Q: What is the starting design, and how does it sit? Here are the sequences.

Target, a Sophophora acylphosphatase: MTSQETQTEGERRRVTLPSSTPDKGTPSKKGSEEPNRISNTEFQKRVTSDRSDEPVFSCQFEVFGIVQGVSFRMYTLRRAQKLGVRGWCKNTNENTVKGEIQAHRHSFESMRLWLKHTGSPTSRIDKCIFSETTELSEFTFTNFSIVVD

Binder, a nanobody numbered sequentially along its chain: EVQLVESGGGLVQPGGSLRLSCAASGVTFSPDLMGWFRQAPGKGREFVATHDVFDGSDRTNYADSVKGRFTISRDNAGNSVYLQMNSLRAEDTAVYYCLFVDFGTPPSPSSGFYWGQGTQVTVSS

This is the structural model for those sequences.
């Protein structure tokens, strides 16, 4: 399984995406299989818009291995800040690091690759588990933060 | 327009070696991450190796199934990434794709992920 294959539905599947307008004459979200949707009429606009018009993707994560005591959370914060990822991370009592990330597609995928395969310089990642990815219309965090207990 | 072209695939016997290359053209940025992924028939695309230089990093990482046998490297002066594959096994048979990631701030339609078209590696006796 690749980090890419979460099939974030980044896109609706209708190629026709006819540059239909961004508004909807008919709000036919449905149906079907979703994803979809690019809203009936806005494909062209979404392709050309800045990053703030793109959907936000969200998942939780937990990283296993030698990931505490190796500055993992600090490097996660730095990388998240550079990529525009919002959310949080924390050390657990089971010697793992867990958290949540929200970002537009490109940053989201980059952050997941880093969490799963790279980590901080002295860390060793044995595995990284992600929850199912969800799509949000807007961020629900204002930044990325380290949660301490 | 950025285009990535893999080369170096082919048919090889178990235990053999191949070196894959991925050359980028049309690139006006320095990639933050370069990597290799593979897809065997009937399966999803799977991580093989990455070299991450974002934010001053210089880390390589490998899937457990290839550690010790595969080595990723990149051209210091150019936009090429390589995968040296030694001690090949039948389960390494797949189409191999290179990936370049740029986290700059270009206008949208240039997303930050660029995939090559793939090169076939077949390990068979």
């Amino acid at each position: 399984m690749t980090s890419q294959e979460t099939q974030t539905e980044g896109e609706r599947r209708r190629v026709t995406l006819p540059s239909s307008t961004p508004d909807k004459g008919t709000p036919s979200k449905k149906g079907s299989e979703e994803p979809n949707r690019i809203s009936n009429t806005e494909f062209q606009k979404r392709v050309t818009s800045d990053r703030s018009d793109e959907p936000v993707f969200s998942c939780q994560f937990e990283v296993f291995g030698i990931v505490q005591g190796v500055s993992f959370r600090m490097y996660t914060l730095r990388r998240a800040q550079k990529l525009g990822v919002r959310g949080w991370c924390k050390n657990t009592n089971e010697n793992t690091v867990k958290g949540e990330i929200q970002a537009h597609r490109h940053s989201f995928e980059s952050m997941r690759l880093w969490l799963k395969h790279t980590g901080s310089p002295t860390s060793r990642i044995d595995k990284c588990i992600f929850s199912e990815t969800t799509e949000l219309s807007e961020f629900t965090f204002t930044n990325f933060s380290i949660v301490v207990d | 327009e950025v285009q990535l072209v893999e080369s170096g695939g082919g048919l090889v016997q178990p235990g053999g070696s191949l070196r894959l290359s991925c050359a980028a053209s049309g690139v006006t940025f320095s990639p933050d991450l370069m990597g290799w992924f593979r897809q065997a028939p009937g399966k999803g695309r799977e991580f093989v190796a990455t070299h991450d230089v974002f934010d001053g990093s210089d880390r390589t990482n490998y899937a457990d199934s290839v550690k010790g046998r595969f080595t990723i490297s990149r051209d210091n002066a150019g936009n090429s990434v390589y995968l040296q594959m030694n001690s090949l096994r039948a389960e390494d048979t797949a189409v191999y794709y290179c990936l370049f990631v740029d986290f700059g701030t270009p206008p949208s339609p240039s997303s930050g992920f660029y995939w090559g078209q793939g090169t076939q590696v077949t390990v068979s006796s």

A: All structures and binding outcomes here are computed, not measured. The binder lies against a largely helical surface. In CDR2, D52 and D55 form salt bridges with target R79 and R78, while R59 hydrogen-bonds to the target backbone at T118, G119 and S120. CDR3 meets target L83, H106, E109 and L113, and framework F37 and F47 rest on target L113 and H117. Each round changes the parent, the best binder so far.

Q: The first round is V101I+F103I+P109N, in CDR3. V101 grazes target H106 and S110, F103 packs against target L83 and H106, and P109 has no steady contact. Is this variant predicted to bind more strongly?

A: Yes, much more strongly, and it becomes the parent. The pose shifts: I103 keeps target L83, I101 brushes target S110 and L113, and N109 has no settled partner. A smaller hydrophobic residue at 103 may seat better, but no single change can take the credit.

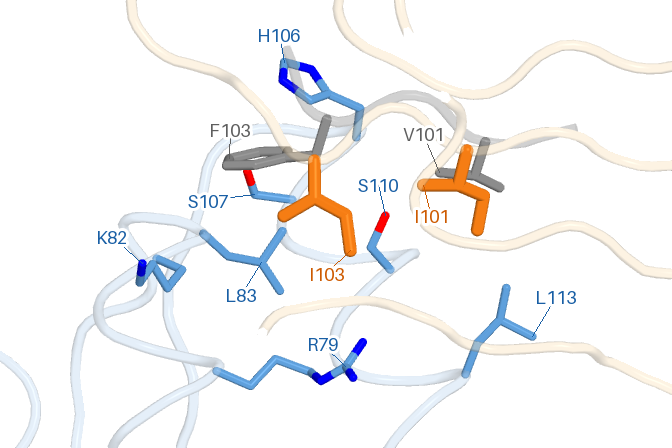
F103I and V101I near target L83, H106, S110 and L113, with old side chains gray, new ones orange and target residues blue. Only one of the repeated predictions is pictured each time, with dashes for its possible hydrogen bonds; the text counts only contacts that most of the models share.

Q: I103 rests on target L83, and G112 skims target H106. Would I103T+G112K be a step backward?

A: Yes, predicted binding worsens. Both positions keep their neighbors, and binder S108 gains contacts in a shifted pose, but D55 loses its salt bridge to target R78. Polar threonine may also suit the target's leucine less well.

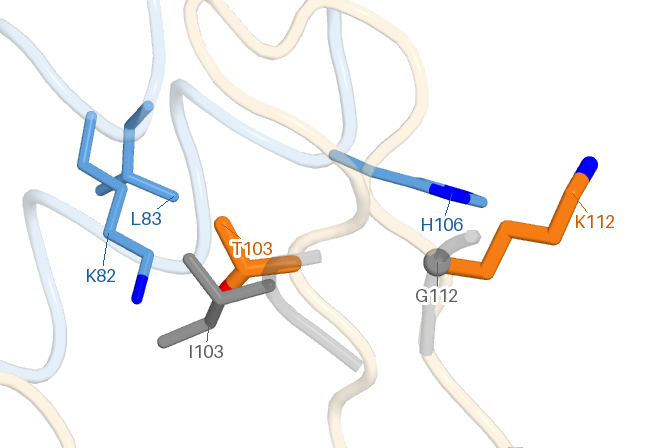
I103T and G112K beside target K82, L83 and H106.

Q: D52 pairs with target R79, and G112 lies at the edge of target H106. With D52N+G112P, would the binder be expected to hold on more firmly?

A: No, far less firmly, and no reliable pose emerges. Asparagine lacks the charge that complements arginine, and proline could strain CDR3; either might be responsible.

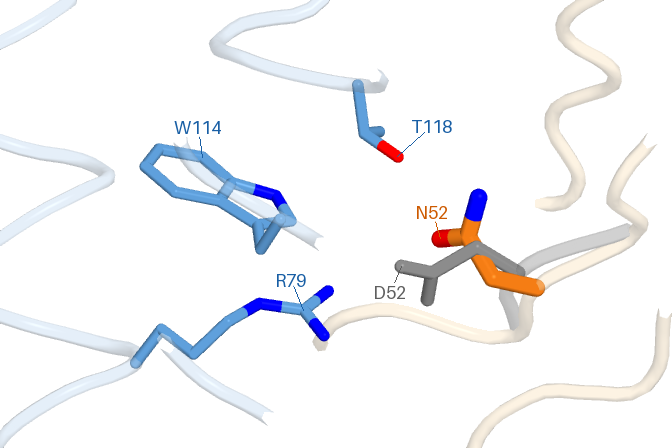
D52N on the parent's pose, near target R79, W114 and T118.

Q: R59 grips the backbone of the target's T118 loop, I101 brushes target S110 and L113, and F113 covers target H106, E109 and L113. Would R59I+I101L+F113H be preferred over the parent?

A: No, the parent is predicted to bind far better, and the variant cannot be placed confidently. Isoleucine cannot supply arginine's hydrogen bonds, and histidine makes 113 more polar, so both are suspects.

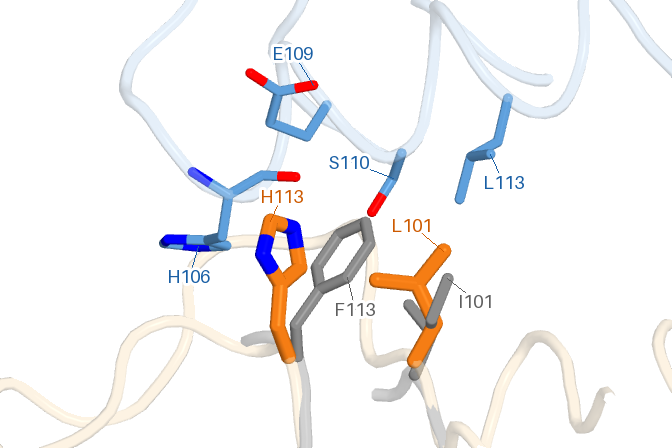
F113H and I101L on the parent's pose, near target H106, E109, S110 and L113.

Q: T50, in CDR2, has no steady contact, while F113 lies across target H106, E109 and L113. What happens to binding with T50N+F113I?

A: It is predicted to get much weaker, with no trustworthy pose. Isoleucine branches close to the backbone and may fit poorly at 113, though asparagine at 50 could also be the cause.

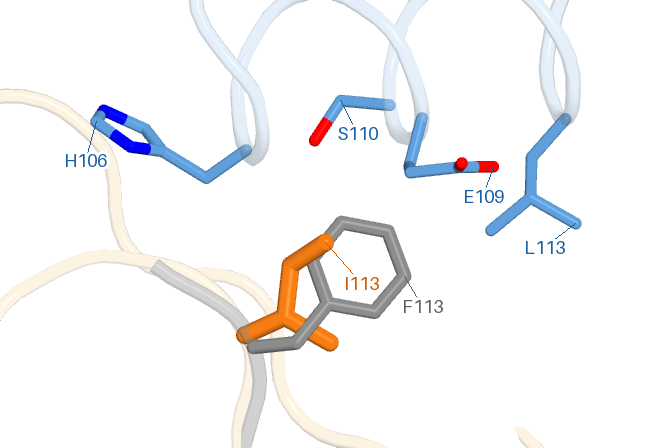
F113I on the parent's pose, near target H106, E109, S110 and L113.

Q: T50 has no regular partner, L99 grazes target L113, and T105 grazes target K82. Does T50S+L99E+T105Y bind more tightly than the parent?

A: No, far less tightly in the prediction, and its placement is uncertain. These faint contacts explain little, although a charge beside the target's leucine could be costly.

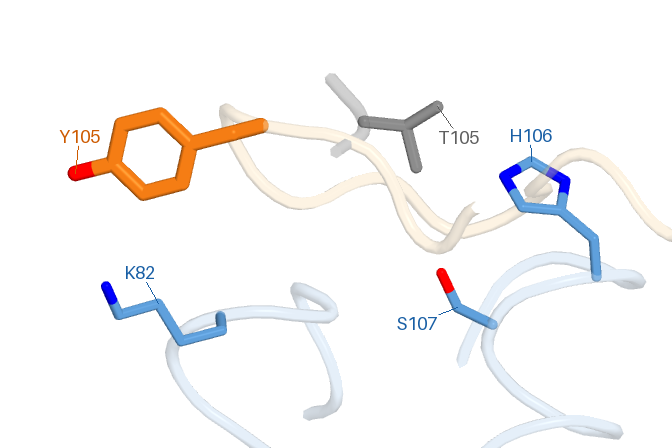
T105Y on the parent's pose, near target K82, H106 and S107.

Q: F54 leans on target R79 and K82, R59 bonds to the target's T118 loop, and G112 skims target H106. Is F54M+R59T+G112A predicted to bind more strongly?

A: No, much more weakly, without a dependable pose. Methionine lacks a flat ring to lay against those long side chains, and threonine is probably too short to replace arginine.

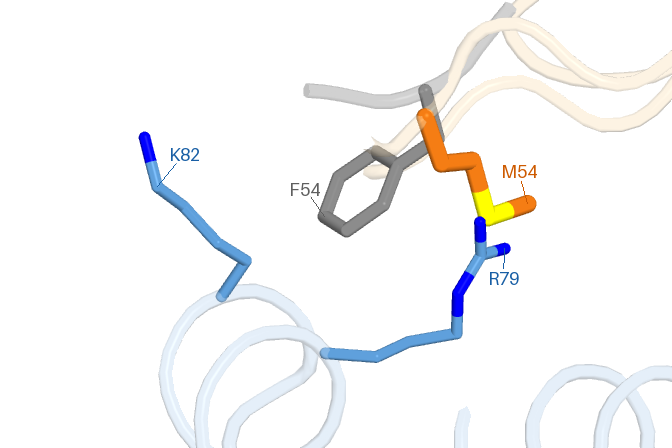
F54M on the parent's pose, beside target R79 and K82.

Q: T50 makes no lasting contact, and D55 forms a salt bridge with target R78. Would T50I+D55E be a step backward?

A: No, it is a predicted step forward and becomes the parent. I50 packs against target H117 and T118, while E55 only brushes target R78 and K82. In the shifted pose, D52 gains a hydrogen bond to target T118, and R59 rearranges its loop contacts. The new hydrophobic packing at 50 seems the likelier benefit, though it is not isolated.

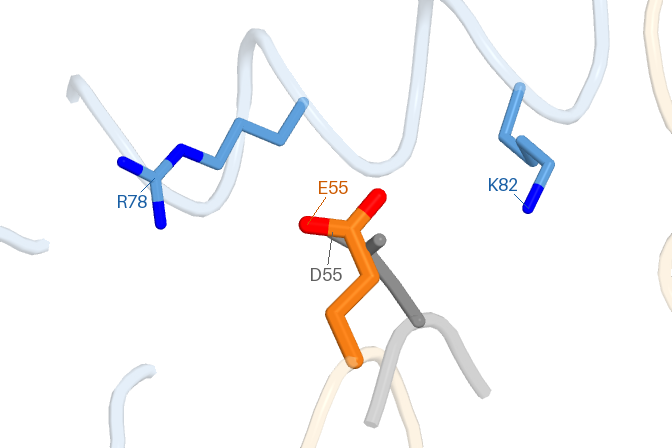
D55E beside target R78 and K82.

Q: S57 grazes target P121, P107 has no steady partner, and F113 covers target H106, E109 and L113. With S57T+P107G+F113L, would the binder be expected to hold on more firmly?

A: No, about as firmly, so the parent stays. The pose moves, T57 meets target Y75 and P121, and binder L113 meets target E109 and S110. D52 switches its hydrogen bond from target T118 to W114, and I50 loses target H117. Gains and losses may cancel.

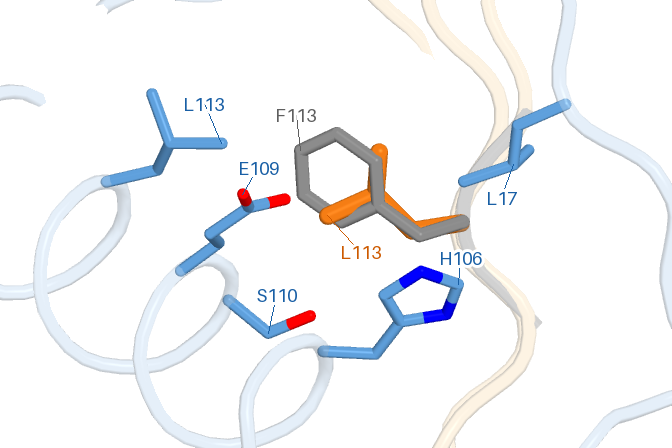
F113L near target H106, E109, S110 and L113.

Q: L33, in CDR1, lightly touches target R79 and T118, and V53 has no steady contact. Would L33S+V53D be preferred over the parent?

A: No, predictions favor the parent. S33 still grazes target R79 and D53 finds no partner, but I50 loses target H117 and D52 loses its bond to target T118. The original hydrophobic residues may support their neighbors at the interface.

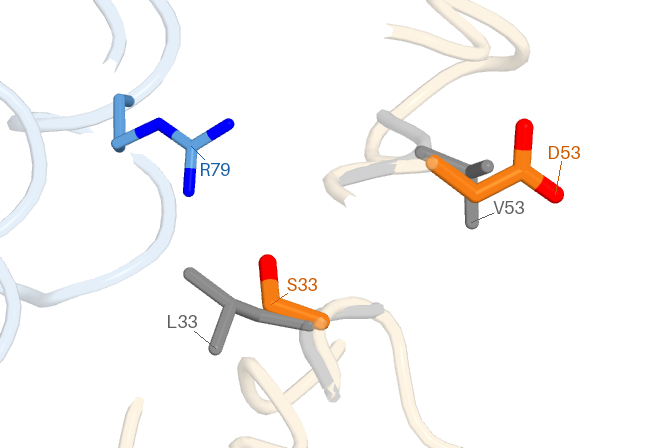
L33S and V53D with target R79.

Q: F54 now rests on target R78, R79 and K82, I103 on target R79, K82 and L83, and F113 on target H106, E109 and L113. What happens with F54L+I103P+F113L?

A: Predicted binding drops sharply. L54 retains only target R79, and P103 only target K82, while binder L113 meets target H106, E109 and S110. Leucine at 113 was tolerated earlier, so the thinner packing at 54 and 103 is the likelier cause.

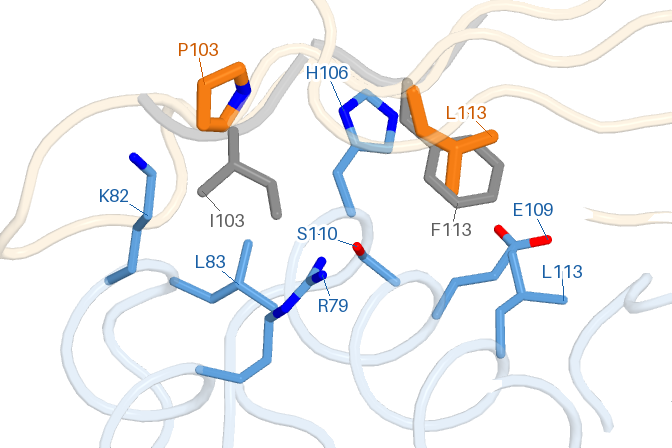
F113L and I103P near target R79, K82, L83, H106 and E109.

Q: F54 lies against target R78, R79 and K82, and S57 skims target P121. Does F54R+S57P bind more tightly than the parent?

A: No, it is modelled as far weaker, with no convincing pose. Arginine would face a patch that is already positive, and proline may distort CDR2.

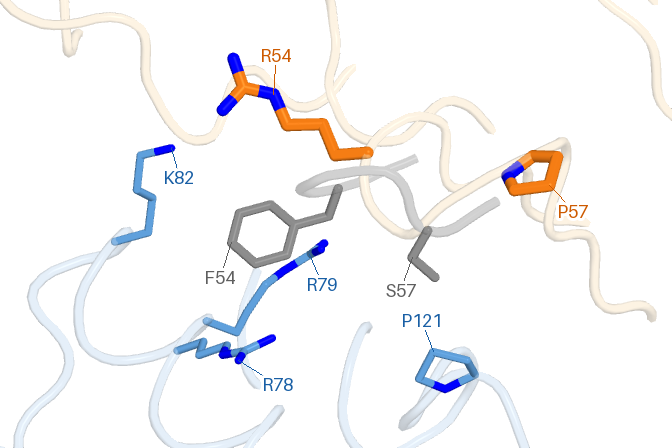
F54R and S57P on the parent's pose, near target R78, R79, K82 and P121.

Q: L33 grazes target R79 and T118, F54 covers target R78, R79 and K82, and R59 bonds along the target loop from T118 to S123. Is L33M+F54V+R59T predicted to bind more strongly?

A: No, much more weakly. The pose shifts, and M33 makes only glancing contacts. V54 keeps just target R79, and T59 touches target T118 without any of arginine's hydrogen bonds. Both shorter side chains probably lack the reach.

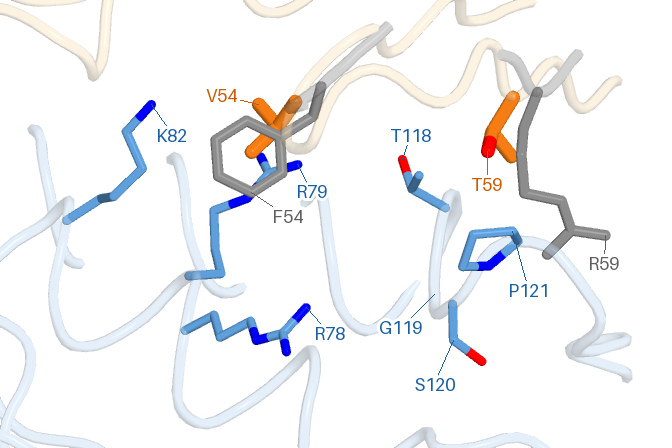
R59T and F54V near target R78, R79, K82, T118 and P121.

Q: Neither D102 nor P107 touches the target steadily. Would D102N+P107G be a step backward?

A: No, the prediction is more like standing still, and the parent stays. Neither new residue finds a partner. The pose shifts and sheds some packing, including binder P106 against target K82, apparently at little cost.

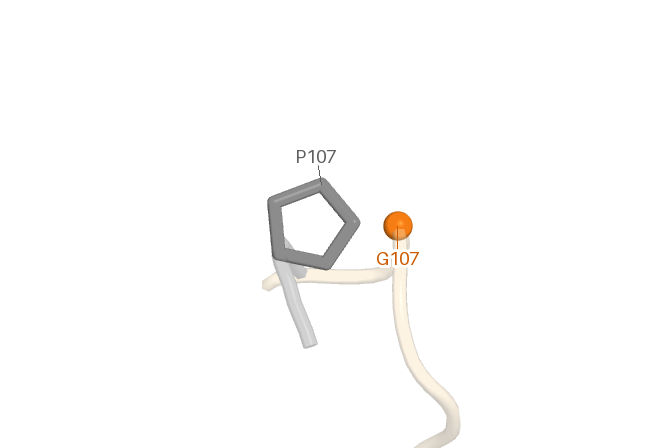
P107G, with no target residue close enough to draw.

Q: D52 pairs with target R79 and bonds to target T118, while F54 rests on target R78, R79 and K82. With D52N+F54Y, would the binder be expected to hold on more firmly?

A: No, far less firmly. N52 keeps target T118 but loses the salt bridge. The pose changes, and Y54 leaves the basic patch for target Y75, W114 and T118, forming new hydrogen bonds. Binder D32 picks up target R79, but these replacements apparently cannot match the original arrangement.

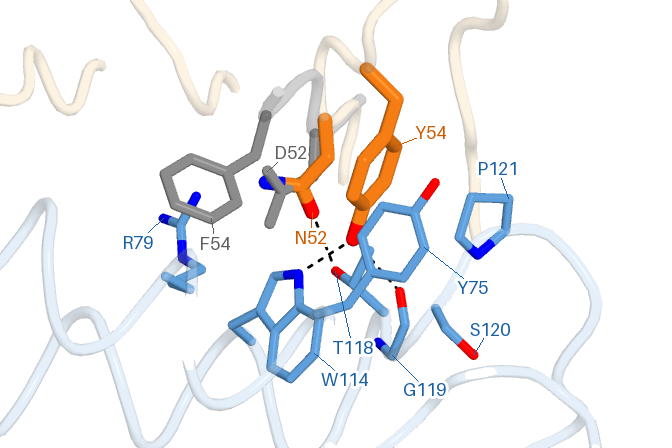
F54Y and D52N near target Y75, R79, W114 and T118.

Q: P106 packs against target K82, and F113 against target H106, E109 and L113. Would P106A+F113W be preferred over the parent?

A: No, neither is predicted to bind better, so the parent stays. W113 keeps those contacts, reaches target F43 and hydrogen-bonds to target S110. However, A106 loses target K82, and I101 and I103 give up some packing as the pose shifts, which may offset the larger ring's gains.

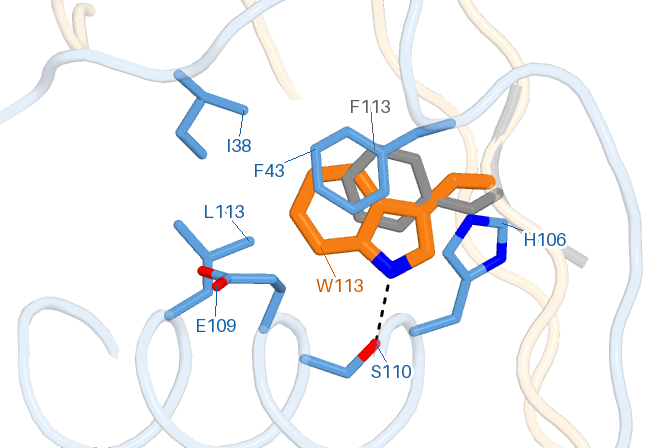
F113W near target F43, H106, E109, S110 and L113.

Q: I103 lies against target R79, K82 and L83, and F113 against target H106, E109 and L113. What happens with I103L+F113L?

A: Predicted binding improves, and this becomes the parent. L103 keeps the same partners, and binder L113 keeps target H106 and E109. Hydrogen bonds involving backbone atoms appear between binder G104 and target K82, and between binder N109 and target S107. Leucine's shape may let CDR3 settle more snugly. Earlier variants with F113L brought no gain, which points tentatively to 103.

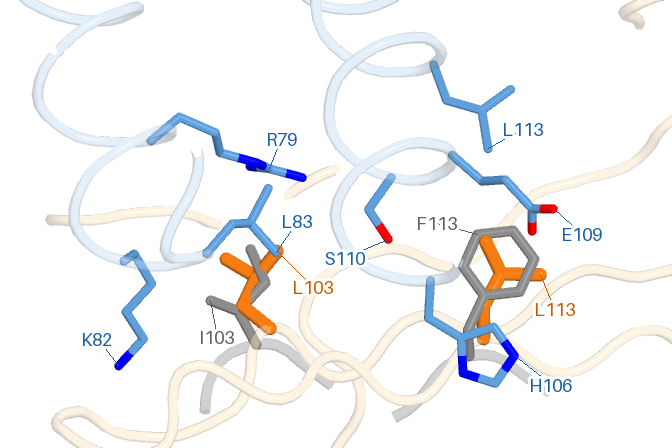
F113L and I103L near target R79, K82, L83, H106 and E109.

Q: L103 rests on target R79, K82 and L83, and T105 brushes target K82. Does L103I+T105G bind more tightly than the parent?

A: No, it is predicted to bind less tightly. Both positions keep their neighbors, but the pose shifts: I50 and D52 lose contacts with target T118, and F54 loses target R78. This fits a preference for leucine at 103, although glycine may also loosen the loop.

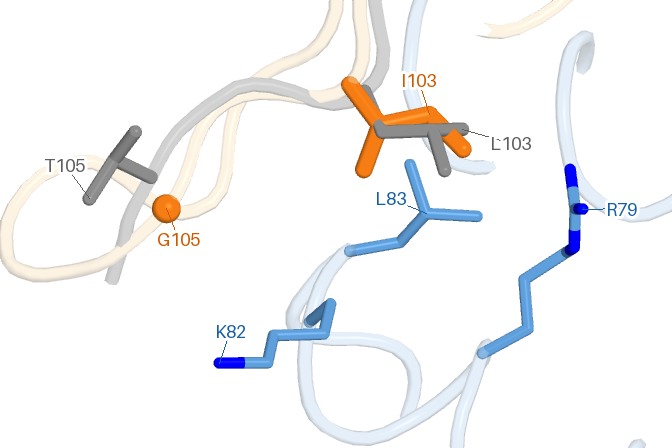
L103I and T105G beside target R79, K82 and L83.

Q: Which design comes out best overall?

A: The I103L+F113L variant, which is predicted to bind far better than the start and has a confidently modelled interface. Relative to the start, it carries T50I+D55E+V101I+F103L+P109N+F113L.

Its sequence: EVQLVESGGGLVQPGGSLRLSCAASGVTFSPDLMGWFRQAPGKGREFVAIHDVFEGSDRTNYADSVKGRFTISRDNAGNSVYLQMNSLRAEDTAVYYCLFIDLGTPPSNSSGLYWGQGTQVTVSS

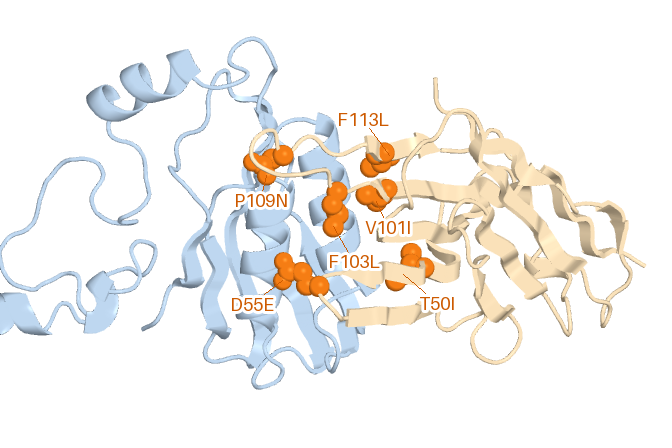
The final complex, with the target pale blue, the binder pale orange and side chains that differ from the start as orange spheres.

Q: What does this target want from a binder?

A: At the target's basic patch of R78, R79 and K82, the predictions favor both opposite charge and nonpolar packing. Binder D52 pairs with R79, E55 pairs with R78 in the final model, and F54 lies across the patch. Leucine at binder 103 extends the packing to target L83. The target loop from T118 to S123 suits the long, hydrogen-bonding arginine at binder 59, and target H117 and T118 suit isoleucine at binder 50. Against target H106 and E109, binder 113 accommodates leucine, phenylalanine or tryptophan.

The predictions disfavor neutralizing D52, replacing F54 or R59, and putting threonine or proline at 103. Variants with histidine or isoleucine at 113, or with polar replacements at 33 and 53, also fare poorly. Every change comes bundled with others, so these preferences are inferences, best supported where they recur, at binder 52, 54 and 59.